The target, a DUF5333 domain-containing protein from Lichenibacterium ramalinae: MAALSASQARAAEPELSIDAKRMLSYGALAVMTGICKPDLTTRQTAEIQKGLQTSAEAQHDLTQAQFTDLMKAVGTQVGQNKDQTCAALTPAFIDTSLKSAADGN

The starting binder, a nanobody: EVQLVESGGGLVQPGGSLRLSCTASGMLNFPNTMGWYRQAPGNQRELAATISNDGRTNYADSVKGRFTISRDKNTVYLQMNSLKPEDTAVYYCHLEQHISPFTGLDYWGQGTQVTVSS

Structure prediction before any mutation:
Amino acid sequence: MAALSASQARAAEPELSIDAKRMLSYGALAVMTGICKPDLTTRQTAEIQKGLQTSAEAQHDLTQAQFTDLMKAVGTQVGQNKDQTCAALTPAFIDTSLKSAADGN
Amino acid sequence: EVQLVESGGGLVQPGGSLRLSCTASGMLNFPNTMGWYRQAPGNQRELAATISNDGRTNYADSVKGRFTISRDKNTVYLQMNSLKPEDTAVYYCHLEQHISPFTGLDYWGQGTQVTVSS
Repeated sequence: MAALSASQARAAEPELSIDAKRMLSYGALAVMTGICKPDLTTRQTAEIQKGLQTSAEAQHDLTQAQFTDLMKAVGTQVGQNKDQTCAALTPAFIDTSLKSAADGN
Repeated sequence: EVQLVESGGGLVQPGGSLRLSCTASGMLNFPNTMGWYRQAPGNQRELAATISNDGRTNYADSVKGRFTISRDKNTVYLQMNSLKPEDTAVYYCHLEQHISPFTGLDYWGQGTQVTVSS
């Protein structure tokens, strides 16, 4: 148990594995880019596809149904805020997001 | 899938108190913020209070000092004291889950009516 602070330290809740976090980030990027259709380089397209595939194979925290539900929710929310979301999908944002996804942040 | 269940609304006289509660089910362990928004007839939905999973709170100026938000894991509470007729609204539980550093998902409850009337 973590040491208690002035009131108390809460017991750590289980975090998703790094590979599950990677899968969610790559999945969200795939959905956002699929809807917004920015001009992706071949490298960026390949990174999203390969990152999603490798992370999905390595993670065991999320069922296929849980992942699918989350990606449906991402797609719905992107569609509801399309102009704002797609304007934010700049080349710099995509590269920063790919680095974050690879790191499992 | 995530579901939010609210309770605690009702009719109360000015100066009275109510306590709202909302439980989120189906959550995974993401960084998140829960809270309450309210919508009076003819108005847009507005923030009342939020609390993050690490305890950081935020209040609208109109409720500071009268409302207190608190949280136990996936259940959020709104203690509403010194209620005024202006607090009459439908109160909606809200959950934002940050599923990645660049994507958050928003979920809303069905709403619970709070009516402050003499």

The site is a largely greasy, helical surface bordered by loops. The binder's CDR3 covers much of it, with F102, T103 and L105 against the helices and the backbone of G104 and D106 hydrogen-bonded to target Q77. From CDR1, N29 and F30 reach the area around target P14 and L16. Residues are numbered sequentially along each chain, with no antibody numbering scheme.

Every structure and outcome here is computed, and none is measured. Each mutant is built on the best design so far, the incumbent, and compared with it.

## Mutant 1: I99T and L105D

I99T with L105D is predicted to be a large step back from the starting design. No reliable complex emerges. Binder L105 rests on target A73 and V74, while I99 grazes nearby hydrophobic residues. Putting a charge and a hydroxyl against that surface is plausibly costly, though their shares cannot be separated.

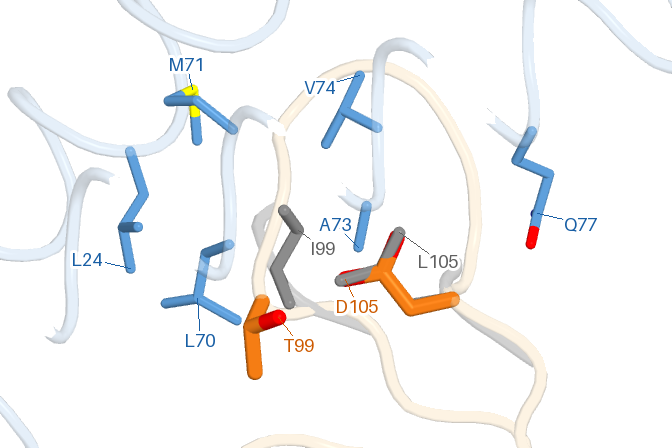
I99T and L105D laid onto the earlier pose near target L24, A73 and V74, with old side chains gray, new ones orange and target residues blue. Dashes in these pictures mark polar contacts in a single prediction; the discussion ignores those that don't recur across predictions.

## Mutant 2: N29F and L105I

When N29F and L105I are introduced, the predicted complex is much weaker, with no trustworthy pose. Phenylalanine cannot make the side-chain hydrogen bonds of N29, which bonds to the backbone of target P14. Isoleucine is as greasy as leucine but branches closer to the backbone. Either mutation could be responsible.

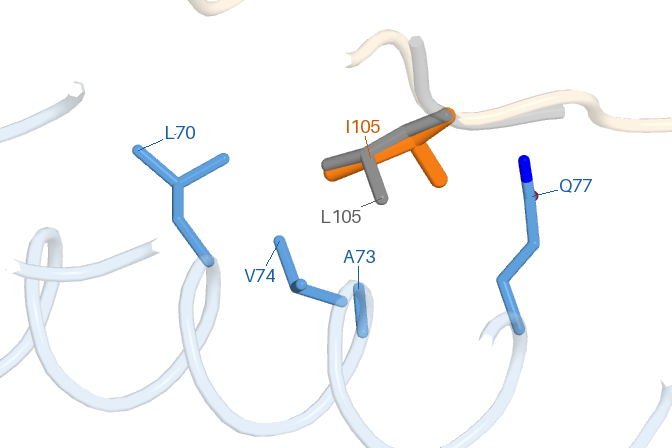
L105I beside target L70, A73, V74 and Q77.

## Mutant 3: P101K and T103Y

P101K and T103Y together yield a much tighter binder in the model. Lysine lies against target N105, as proline did. Where threonine touched target A28 and V74, tyrosine keeps V74 and reaches M32 and V78. A broad ring covering more hydrophobic surface is a likely explanation, although neither mutation is tested alone. Both enter the incumbent.

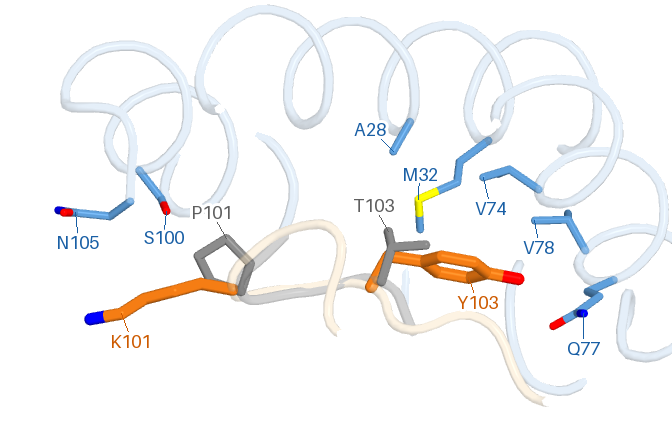
T103Y and P101K with target M32, V74, V78 and N105.

## Mutant 4: Y103F

Grafting Y103F onto the incumbent leaves its predicted grip about the same. Phenylalanine keeps target M32, V74 and V78, and both it and binder D106 now press against target Q77. The ring seems to matter more than its hydroxyl. With no clear gain, tyrosine stays.

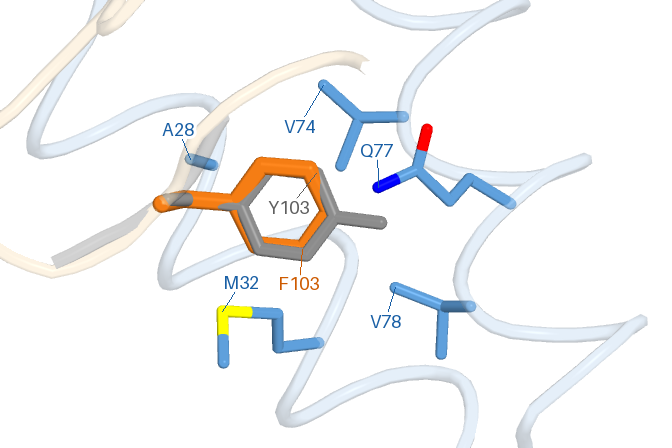
Y103F among target M32, V74, Q77 and V78.

## Mutant 5: F102W and Y103S

F102W with Y103S is a steep computed regression. The model finds no convincing placement. Binder F102 normally nestles among target S25, L29, M32, F93 and S97. Tryptophan may crowd that space, while serine gives up the neighboring ring that covers target V74 and V78.

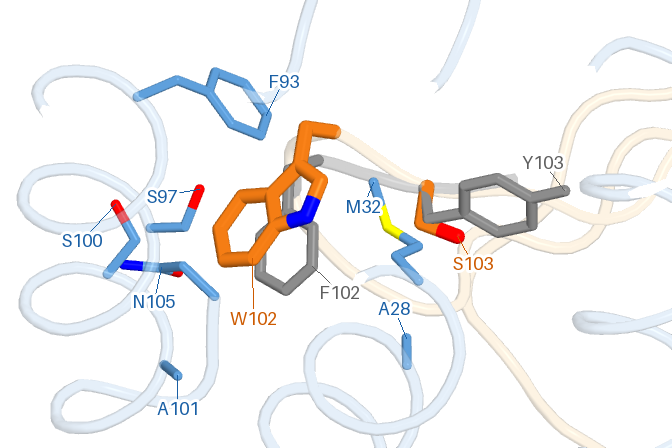
F102W and Y103S near target M32, F93 and S97.

## Mutant 6: F30T and K101T

With F30T and K101T, predicted binding is essentially no different. Binder T30 keeps target L16 but loses L24 and L70. Binder T101 still touches target N105, adding a backbone hydrogen bond to it and another hydrogen bond to target S100. The gains may offset the losses, or neither may matter much. The incumbent stands.

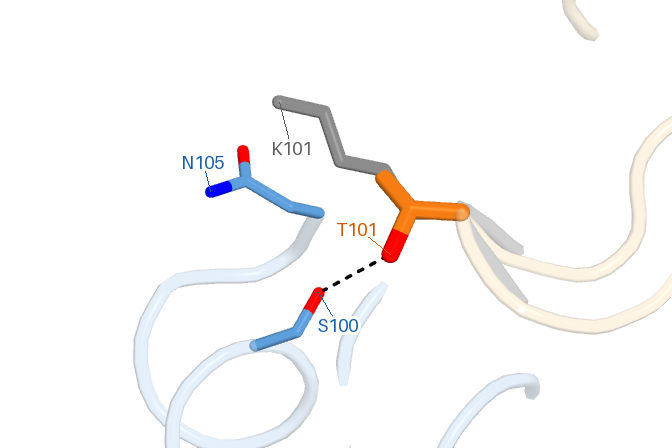
K101T beside target S100 and N105.

## Mutant 7: L105H

L105H alone produces a far looser binder in the prediction. Leucine sits against target A73, V74 and Q77, and with histidine no dependable pose remains. This isolates position 105 as sensitive, probably because a flat, polar ring is a poor substitute for leucine on this small hydrophobic patch.

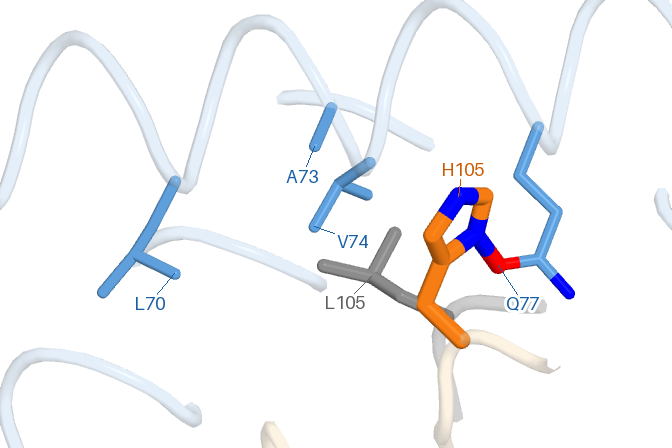
L105H next to target A73, V74 and Q77.

## Mutant 8: S100K and K101Y

Adding S100K and K101Y sharply loosens the modelled grip, leaving the binder's position unresolved. Binder S100 lies against target S25, and K101 against target N105. A long lysine may not fit where serine sat, but the tyrosine could also be at fault.

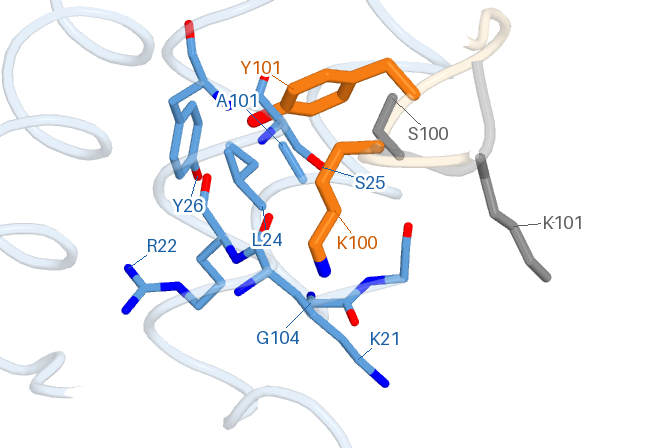
S100K and K101Y laid onto the earlier pose near target K21, S25 and N105.

## Mutant 9: F102N and Y107L

F102N with Y107L is predicted to be roughly level with the incumbent, which stays. Asparagine gives up target S25, L29 and M32, keeps F93 and hydrogen-bonds to S97. Position 107 loses its faint touch on target A73, and binder I99 replaces F30 against target L24. The new bond may compensate for lost packing, so phenylalanine at 102 is evidently not indispensable.

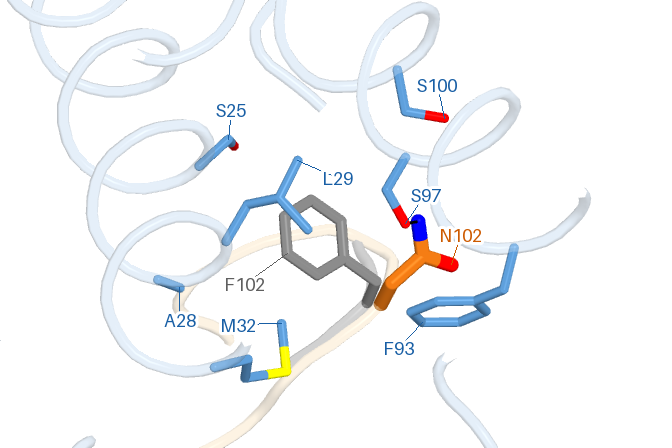
F102N among target L29, M32, F93 and S97.

## Mutant 10: F102L and Y103S

Once F102L and Y103S are introduced, the computed complex is much weaker and has no settled arrangement. Both rings that meet target M32 are gone. Since mutant 5 also carries Y103S, and position 102 can tolerate losing its ring, suspicion falls on the serine, without proof.

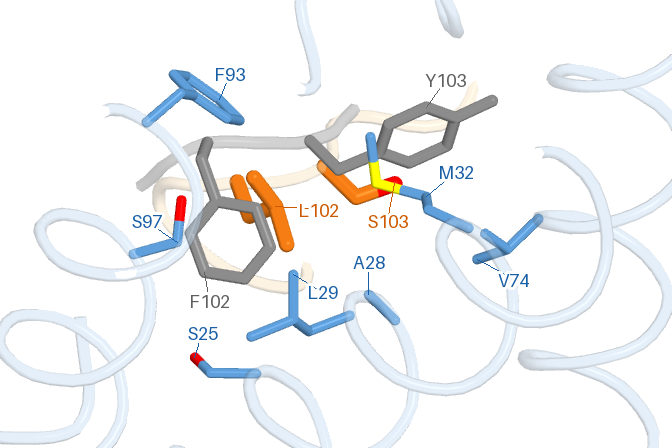
F102L and Y103S near target M32, V74 and F93.

## Mutant 11: N29V and S100A

N29V and S100A give a binder predicted to be tighter. The pose shifts: valine trades the hydrogen bond to target P14 for packing on L70, while alanine keeps the contact with target S25. Binder M27 reaches target Q66, and F30 leaves target L16, L24 and L70. Small nonpolar side chains may seat the loops better, though the credit cannot be divided. Both mutations are carried forward.

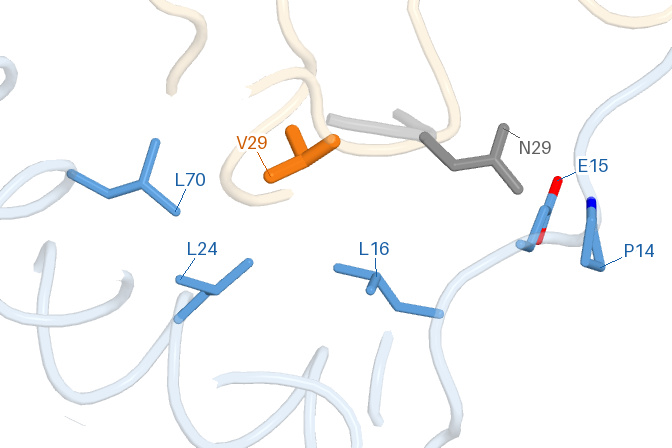
N29V with target P14, L16 and L70.

## Mutant 12: Y103D

Placing Y103D on the new incumbent greatly weakens its predicted hold, and no credible pose survives. Tyrosine here covers target M32, V74, Q77 and V78 and hydrogen-bonds to Q77. Aspartate is too short to cover that surface and would probably be costly to bury against it.

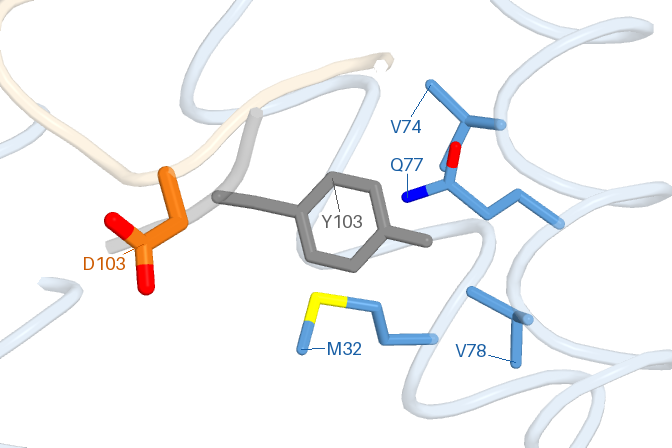
Y103D laid onto the earlier pose by target M32, V74, Q77 and V78.

## Mutant 13: Y103I and L105G

Y103I with L105G marks a large predicted decline. The model cannot place the binder with any assurance. Isoleucine has less reach than tyrosine, and glycine offers no side chain to target A73. Both original residues touch target V74 and Q77, so the pair likely strips the same patch from two sides.

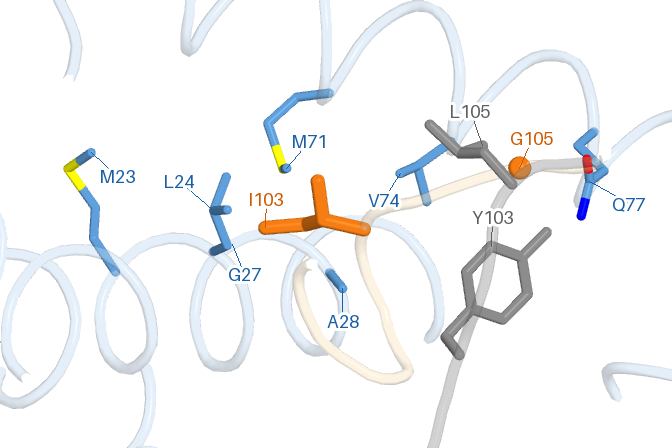
Y103I and L105G laid onto the earlier pose near target A28, V74 and Q77.

## Mutant 14: Y103K

When Y103K is introduced, the modelled complex is far weaker, again without a reliable pose. Lysine is long, but brings a charge and no flat face to target M32, V74 and V78. Together with Y103D, it suggests that this patch dislikes charge of either sign.

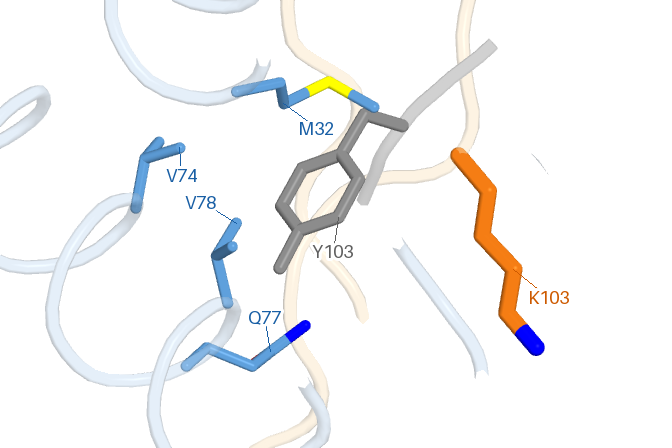
Y103K laid onto the earlier pose by target M32, V74, Q77 and V78.

## Mutant 15: F30S and I99Y

F30S and I99Y yield a much looser predicted binder. Position 30 goes from resting on target E13 to grazing L16, and Y99 meets target L24. CDR1 rearranges: binder M27 loses target Q66, L28 replaces V29 on target L70, and V29 forms a backbone hydrogen bond with target L16. Tyrosine's bulk may force this, but the contacts do not explain so large a drop.

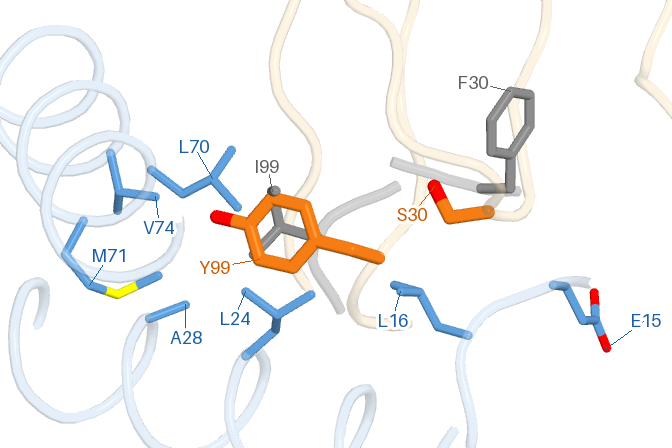
I99Y and F30S near target L16, L24, L70 and V74.

## Mutant 16: F30V

Grafting F30V onto the incumbent improves its computed grip. Phenylalanine lay against charged target E13, whereas valine meets hydrophobic L16, joined there by binder P31. Binder V29 moves from target L70 to L62, and M27 gains target D69. A compact, greasy side chain appears to let CDR1 settle better in this pose. F30V joins the incumbent.

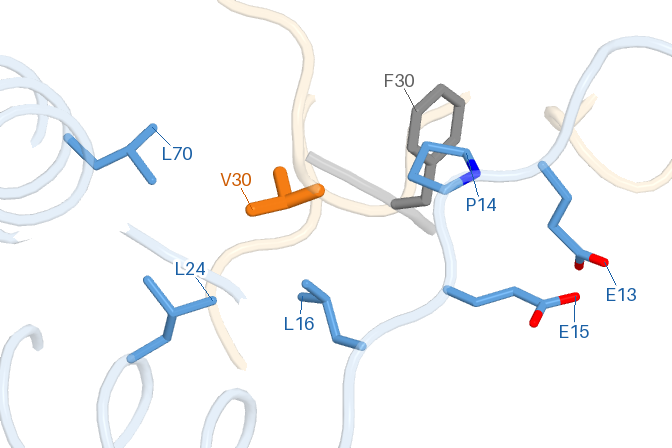
F30V beside target E13, P14 and L16.

## Mutant 17: S52L and F102R

S52L with F102R is a large regression in the prediction. Position 52 makes no lasting target contact before or after. Arginine touches target F93, T96 and S97 but abandons S25, A28, L29 and M32, and binder Y103 loses its hydrogen bond to the backbone of target V78. Asparagine tolerated similar losses at 102, so arginine's size or charge, or an indirect effect of S52L, may be the problem.

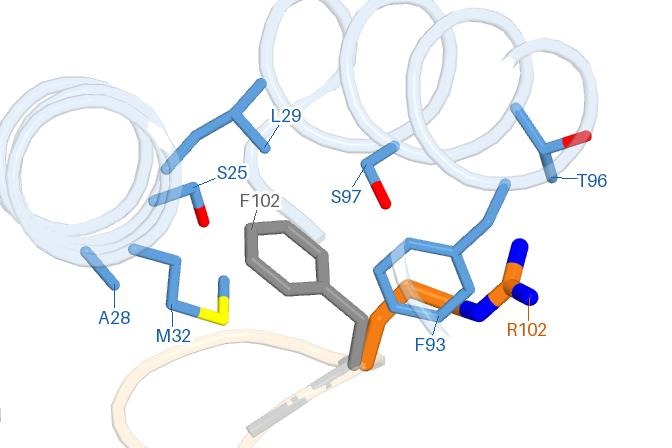
F102R with target M32, F93, T96 and S97.

## Mutant 18: F102I and Y103L

With F102I and Y103L, predicted binding is much weaker. Isoleucine retains most of phenylalanine's contacts, losing target S25 and A28. Leucine keeps only target V74 and forfeits tyrosine's hydrogen bonds, while binder M27 lifts off target Q66, D69 and L70. The heavier loss at 103 suggests that greasiness alone cannot replace the ring's reach.

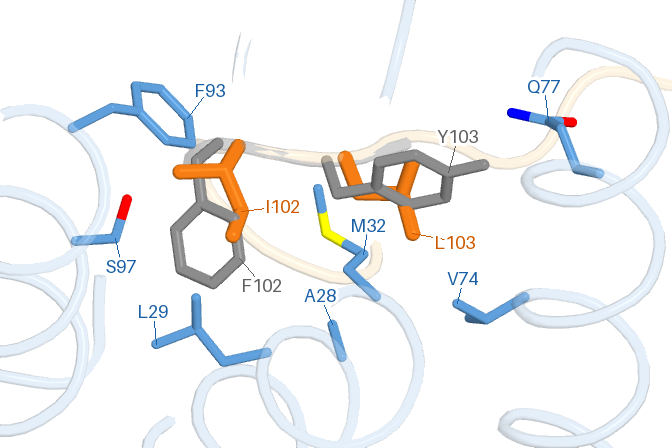
F102I and Y103L among target L29, M32, V74 and F93.

## Mutant 19: M27S and D106L

M27S and D106L yield a binder predicted to be about equivalent to the incumbent, so neither is kept. Serine lets go of target Q66, D69 and L70. Leucine preserves the hydrogen bond to target Q77, which uses the binder's backbone. Binder N53 loses target E13 and Y103 loses its hydrogen bonds, suggesting that these contacts are dispensable, unless L106 somehow compensates.

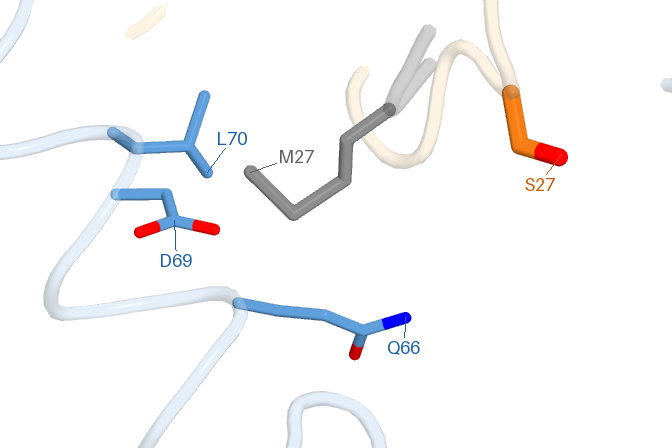
M27S near target Q66, D69 and L70.

## The best design

Mutant 16 is the overall best, carrying N29V, F30V, S100A, P101K and T103Y. It is predicted to bind far better than the starting design, with a confidently modelled interface.

Its sequence: EVQLVESGGGLVQPGGSLRLSCTASGMLVVPNTMGWYRQAPGNQRELAATISNDGRTNYADSVKGRFTISRDKNTVYLQMNSLKPEDTAVYYCHLEQHIAKFYGLDYWGQGTQVTVSS

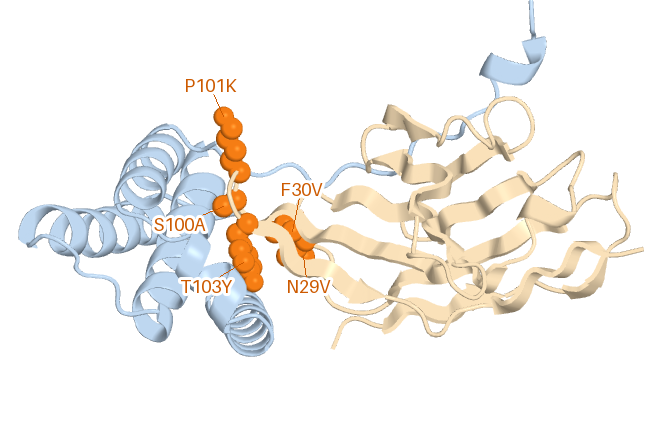
The final complex, with the target pale blue, the binder pale orange and side chains that differ from the start as orange spheres.

## What this target wants

The predictions favor a binder anchored by CDR3. Position 103 does best with an aromatic ring, tyrosine or phenylalanine, across target M32, V74 and V78. Position 105 favors leucine on target A73 and V74: every mutant replacing it fares far worse, though only histidine is tested alone. Between and beside them, the backbone of binder 104 and 106 hydrogen-bonds to target Q77. Phenylalanine at 102 fills the space by target L29, M32 and F93, although asparagine, paired with Y107L, holds level.

Around that core, the models favor compact nonpolar residues: valine at 30 against target L16 and, as a pair, valine at 29 and alanine at 100. Isoleucine remains the safest choice at 99, while binder positions 27, 101 and 107 appear more forgiving.

The clearest things to avoid are charge at 103 and histidine at 105. Paired mutations also caution against serine or aliphatic residues at 103, lysine at 100 and arginine at 102.